The target is a cytoplasmic protein from Terriglobus albidus.

Target sequence: MATSPVTAADPITCDPEHYTVEFENEKVRVLRIRYGPHEKSPMHSHPPLVGIFLTPHHSRHILANGEVLNMQGNAGDVQYLDSIQHAPENMSDEPFEVIAVELKS

Starting nanobody, numbered sequentially along the chain: EVQLQASGGGLVQPGGSLRLSCAASGITVSDYQMSWYRQAPGKQREVVATILPTGKPYYQDSVEGRFTISRDMAKNTVYLQMNSLKPEDTAVYFCNAKSPTDWFGNYWGQGTQVTVSS

Every structure and every shift in binding described here is a computer prediction, not a measurement.

## Y59T/W103R

What happens when the nanobody takes Y59T in CDR2 and W103R in CDR3? It becomes a better predicted binder, and this candidate is now the incumbent, the design to beat. Position 59 only grazes target T13, before and after. W103 lay against target R34, P95 and E97, whereas R103 keeps only the contact with R34. Less packing and two neighboring arginines do not explain a gain, and neither change can be credited alone.

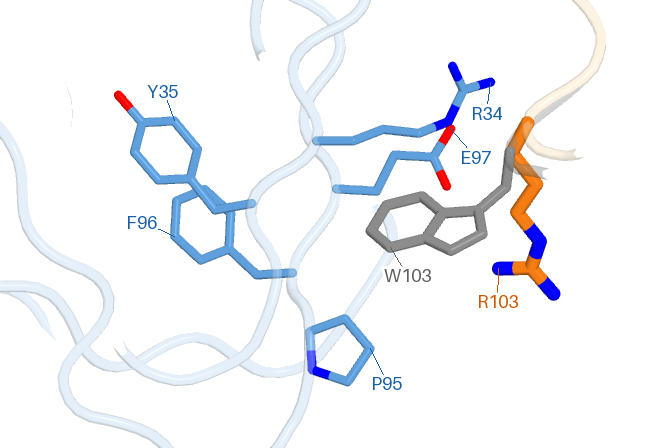
W103R near target R34, P95 and E97, with the old side chain in gray, the new one in orange and target residues in blue. Only one of the repeated predictions is pictured each time, with dashes for its possible hydrogen bonds; the discussion ignores those that don't recur across predictions.

## Y32N/P53Y

How does the incumbent respond to Y32N in CDR1 and P53Y in CDR2? The pair is expected to hurt binding, and the incumbent stays. Position 32 has no lasting contact with the target as either residue. P53 had none either, while Y53 rests on target E22 and hydrogen-bonds to its backbone. The added contacts leave the loss unexplained.

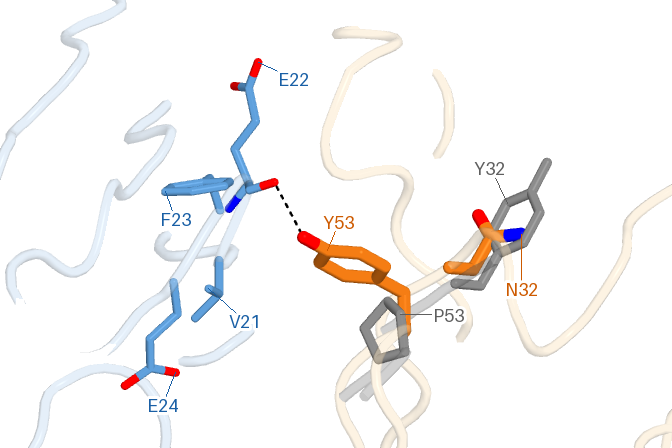
P53Y and Y32N, shown with target V21, E22, F23 and E24.

## P53Y/T54S

What if P53Y is paired with its CDR2 neighbor T54S? This candidate is a far poorer predicted binder and is dropped. Neither original residue held the target steadily, yet the altered nanobody cannot be placed on it with confidence. Proline restricts the backbone and threonine is branched close to it, so replacing both may unsettle this version of the loop.

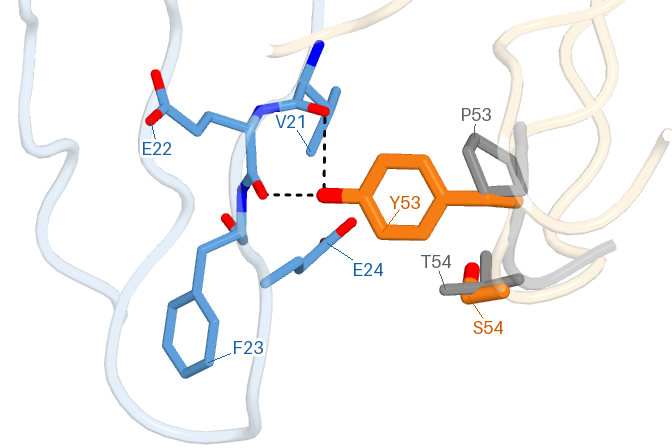
P53Y and T54S beside target V21 through E24.

## Y58F/S99I

What do Y58F in CDR2 and S99I in CDR3 do together? They are predicted to impair binding severely, so neither is kept. In the incumbent, Y58 lies against target D10, I12 and T13 and hydrogen-bonds to target R29, while S99 just brushes target T20 and R34. The candidate has no reliable pose. Phenylalanine lacks the hydroxyl for the bond to R29, a plausible cost, though the bulkier isoleucine could also be responsible.

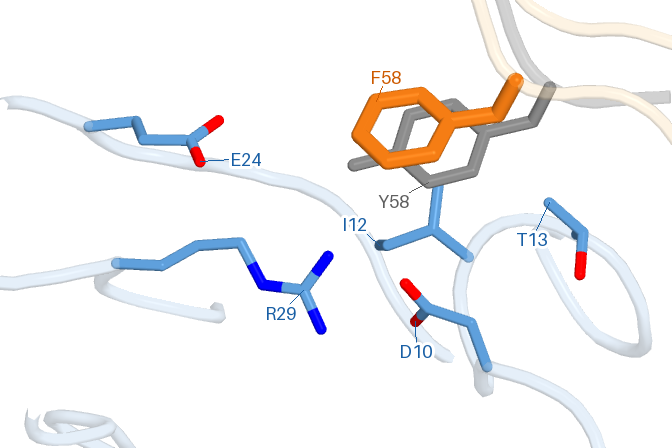
Y58F among target D10, I12, T13, E24 and R29.

## K98R/T101Q

Does it matter if CDR3 carries K98R and T101Q? Predicted binding is about the same, and the incumbent keeps its place. K98 hydrogen-bonds to the backbone of target E17 and leans on target E17 and T20. Arginine preserves the bond but loses that packing and brings its positive charge close to target R34. T101 sat against target E22, whereas Q101 only skims E22 and R34. The retained hydrogen bond may be what counts most here.

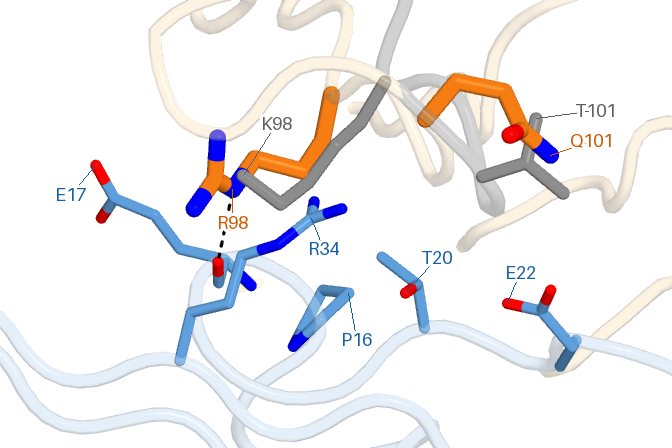
K98R and T101Q with target P16, E17, T20, E22 and R34.

## Q33E/K98R

And if K98R comes with Q33E in CDR1? Affinity is expected to fall sharply, and the candidate is set aside. Q33 hydrogen-bonds to the backbone of target Y19 and V21 and rests on target T20, next to where K98 holds target E17. With both changed, no dependable pose emerges.

Since K98R was tolerated alongside T101Q, suspicion falls on Q33E. Glutamine's amide can both donate and accept hydrogen bonds, which suits the exposed backbone of a strand. Glutamate has nearly the same shape, but is charged and normally only accepts.

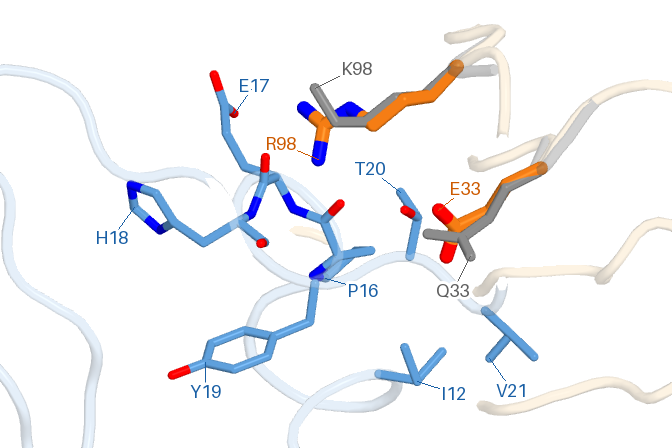
Q33E and K98R laid onto the incumbent's pose, near target P16, E17, Y19, T20 and V21.

## Q33V/R103A

What comes of two smaller, nonpolar side chains, Q33V in CDR1 and R103A in CDR3? The result is a much poorer predicted binder, leaving the incumbent in place. Its binding position is uncertain, so new contacts cannot be read. Valine's side chain cannot make the bonds from Q33 to target Y19 and V21, and alanine offers little to replace R103's packing against target R34. Either loss could contribute.

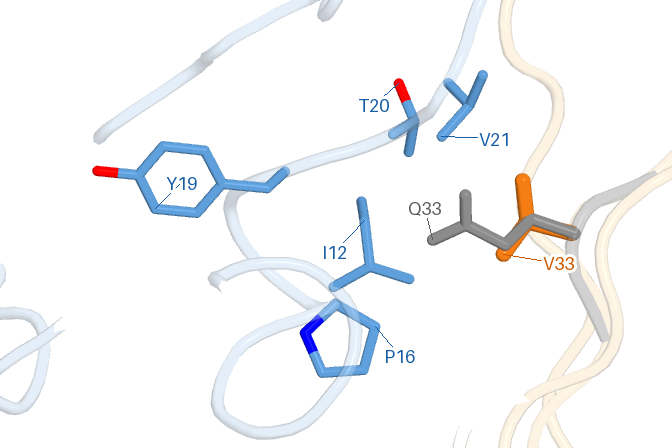
Q33V laid onto the incumbent's pose, with target Y19, T20 and V21.

## Q33N/K56I

How does the nanobody fare with Q33N in CDR1 and K56I in CDR2? These changes are expected to hurt binding badly and are discarded. The model finds no convincing placement. Asparagine keeps the amide but is one carbon shorter, so it may not reach the backbone of target Y19 and V21. Isoleucine, being uncharged, cannot form the salt bridge that K56 makes with target E24. The two effects cannot be separated.

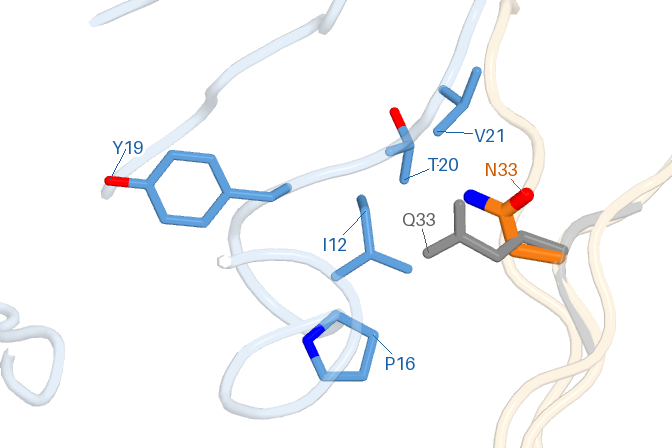
Q33N laid onto the incumbent's pose, facing target P16, Y19, T20 and V21.

## L52I/T54S

What is the effect of L52I and T54S, both in CDR2? Together they are expected to enhance affinity, and the candidate becomes the incumbent. Isoleucine sits against target V21 as leucine did, a natural pairing of hydrophobic side chains, and position 54 still has no regular target contact. The new contact appears nearby, where the nanobody's unchanged T50 now packs against target I12. The pair may let CDR2 settle a little differently, though neither change is tested alone.

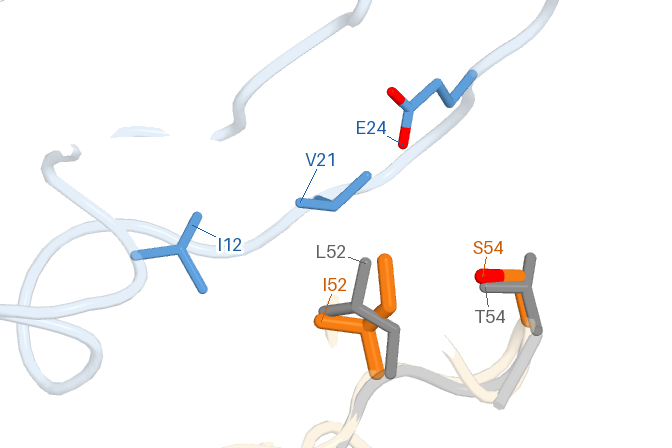
L52I and T54S, shown with target I12, V21 and E24.

## Q33Y/I52L

What follows from Q33Y in CDR1 combined with I52L, a return to leucine in CDR2? Predicted binding is greatly impaired, so the incumbent stands. There, Q33 bonds to the backbone of target P16, Y19 and V21, and I52 touches target V21. The candidate has no trustworthy pose. Leucine was compatible with a well-defined interface in earlier designs, which points to tyrosine as the likelier cause: its large ring probably cannot reproduce the amide's bonds.

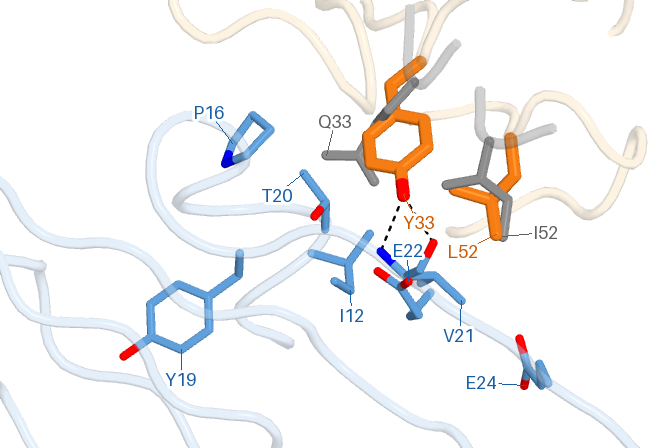
Q33Y and I52L near target I12, P16, Y19, T20 and V21.

## Q33F/P100T

Where do Q33F in CDR1 and P100T in CDR3 lead? They give a far poorer predicted binder, which is not carried forward. P100 had only glancing contacts with target T20, V21, E22, R32 and R34, though its rigidity may help shape CDR3. Phenylalanine's side chain has no polar group to take over Q33's bonds to the target backbone. As with every other replacement of Q33, the pose is unresolved, which suggests that this glutamine is an anchor, even though it is never changed alone.

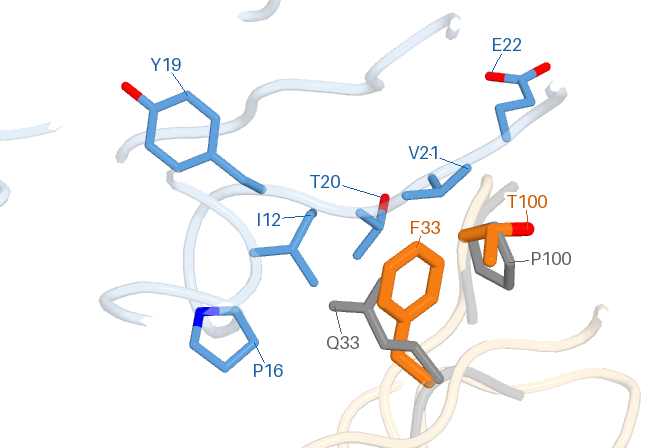
Q33F and P100T laid onto the incumbent's pose, with target P16 and Y19 through E22.

## Y32N/P53Y with I52 and S54

What does Y32N/P53Y do on an incumbent that carries I52 and S54? Here it is predicted to improve binding, and the candidate takes over as incumbent. Position 32 still makes no sustained target contact. Y53, replacing a proline that also made none, now lies against target F23 and hydrogen-bonds to the backbone of target E24.

Earlier, the same pair put the tyrosine at target E22 and was expected to hurt. The two backgrounds differ only by L52I/T54S, so these neighbors probably steer the ring toward a more suitable, aromatic partner. The value of a change can depend on the loop around it.

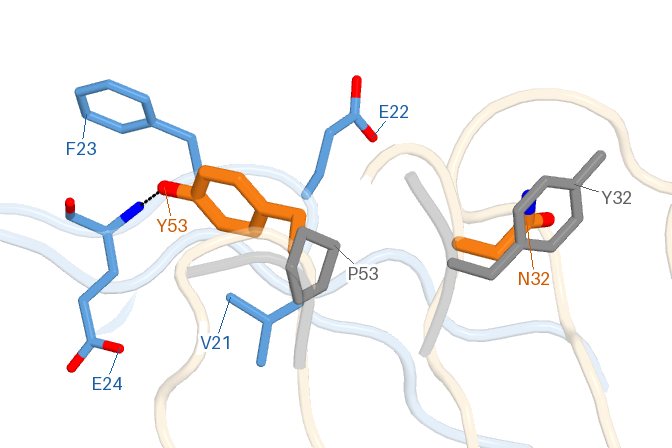
P53Y and Y32N alongside target V21, E22, F23 and E24.

## Y58R/R103K

How do Y58R in CDR2 and R103K in CDR3 compare with the incumbent? They are expected to reduce affinity steeply, and both are left behind. Y58 was lying against target D10 and I12 and bonding to target R29, while R103 rested on target R34. The candidate cannot be positioned reliably. Arginine at 58 would trade a ring and a hydroxyl for a positive charge near R29, a likely mismatch, though lysine at 103 may share the blame.

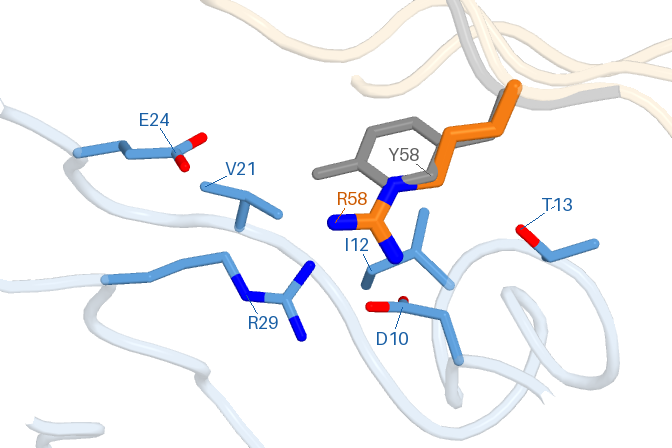
Y58R laid onto the incumbent's pose, among target D10, I12, T13 and R29.

## T50A/S99R

What happens with T50A in CDR2 and S99R in CDR3? This candidate is a much poorer predicted binder, and the incumbent remains. T50 fitted against target I12 and P16, which the smaller alanine hardly reaches. The backbone of S99 hydrogen-bonded to target R34, but R99 only grazes that residue, perhaps because it is bulky and carries the same charge. Elsewhere, the nanobody's Q33 picks up a contact with target I12, while its T101 loses target E22. Both loops appear to loosen their hold.

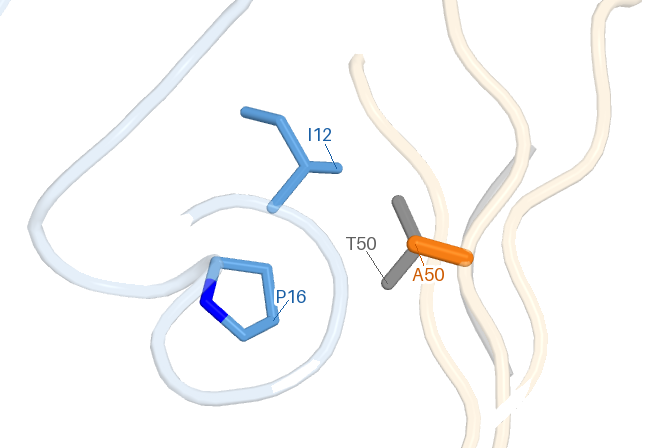
T50A next to target I12 and P16.

## I52F/Y53L

What if the ring moves one place along CDR2, through I52F/Y53L? The pair is predicted to impair binding heavily and is not adopted. No clear pose remains. Phenylalanine may be too large for the spot against target V21 that isoleucine and leucine can each occupy. Leucine at 53 has neither tyrosine's ring to lay on target F23 nor a side-chain group to bond with the backbone of target E24.

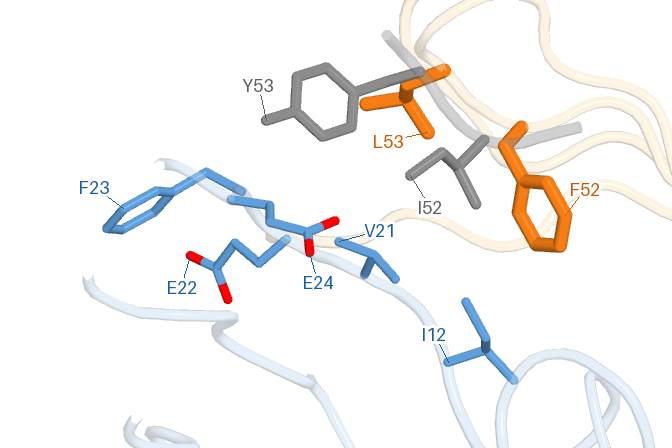
I52F and Y53L with target I12, V21, F23 and E24.

## Y53W/T101H

How does the design take Y53W in CDR2 and T101H in CDR3? Its affinity is expected to drop substantially, so the incumbent is kept. Tryptophan still lies against target F23, but its hydrogen bond goes to the backbone of target V21, where tyrosine's went to E24. Histidine rests on target E22, as threonine did. The shifted bond or the extra bulk may matter, but such similar contacts do not account for so large a loss.

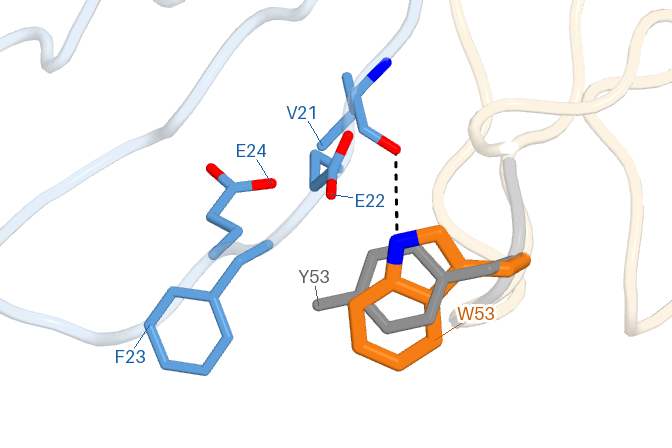
Y53W beside target V21, E22, F23 and E24.

## What the target wants

The best design overall carries Y32N/L52I/P53Y/T54S/Y59T/W103R. It is a far better predicted binder than the start, with a confidently modelled interface.

Its sequence is: EVQLQASGGGLVQPGGSLRLSCAASGITVSDNQMSWYRQAPGKQREVVATIIYSGKPYTQDSVEGRFTISRDMAKNTVYLQMNSLKPEDTAVYFCNAKSPTDRFGNYWGQGTQVTVSS

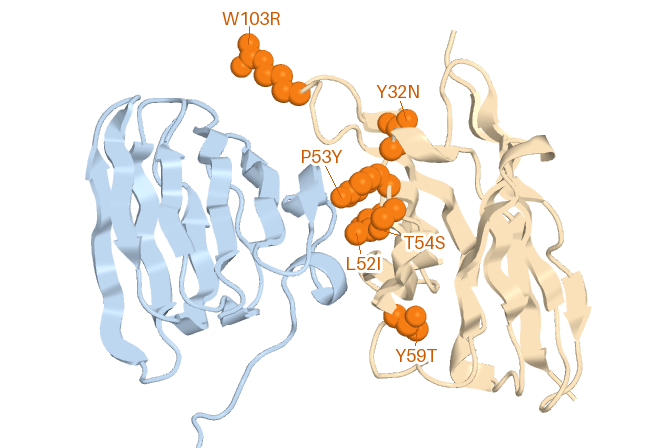
The final complex, with the target in pale blue, the nanobody in pale orange and the side chains that differ from the start as orange spheres.

The predictions favor a binder that hydrogen-bonds to the target's exposed backbone from P16 to E24. Glutamine at nanobody position 33 appears central, reaching target P16, Y19 and V21. Nanobody Y37 and K98 bond to the backbone of target E17, and arginine also seems tolerated at 98. Positive side chains at nanobody positions 45 and 56 pair with target E17 and E24.

In CDR2, the predictions favor threonine at 50 against target I12 and P16, and a branched hydrophobic residue at 52 against target V21. Tyrosine at 53 suits target F23 and the E24 backbone in the company of N32, I52 and S54. Tyrosine at 58 supplies a ring for target D10 and I12 and a hydroxyl for target R29. In CDR3, the backbone of S99 and P100 bonds to target R34, with R103 lying against that residue and T101 against target E22.

The predictions argue against replacing nanobody Q33 or Y58, removing the charge at 56, shrinking 50, adding bulk at 52 or 99, or exchanging Y53 for leucine or tryptophan. Each warning comes from paired changes, so it marks a likely risk whose individual cost is unknown.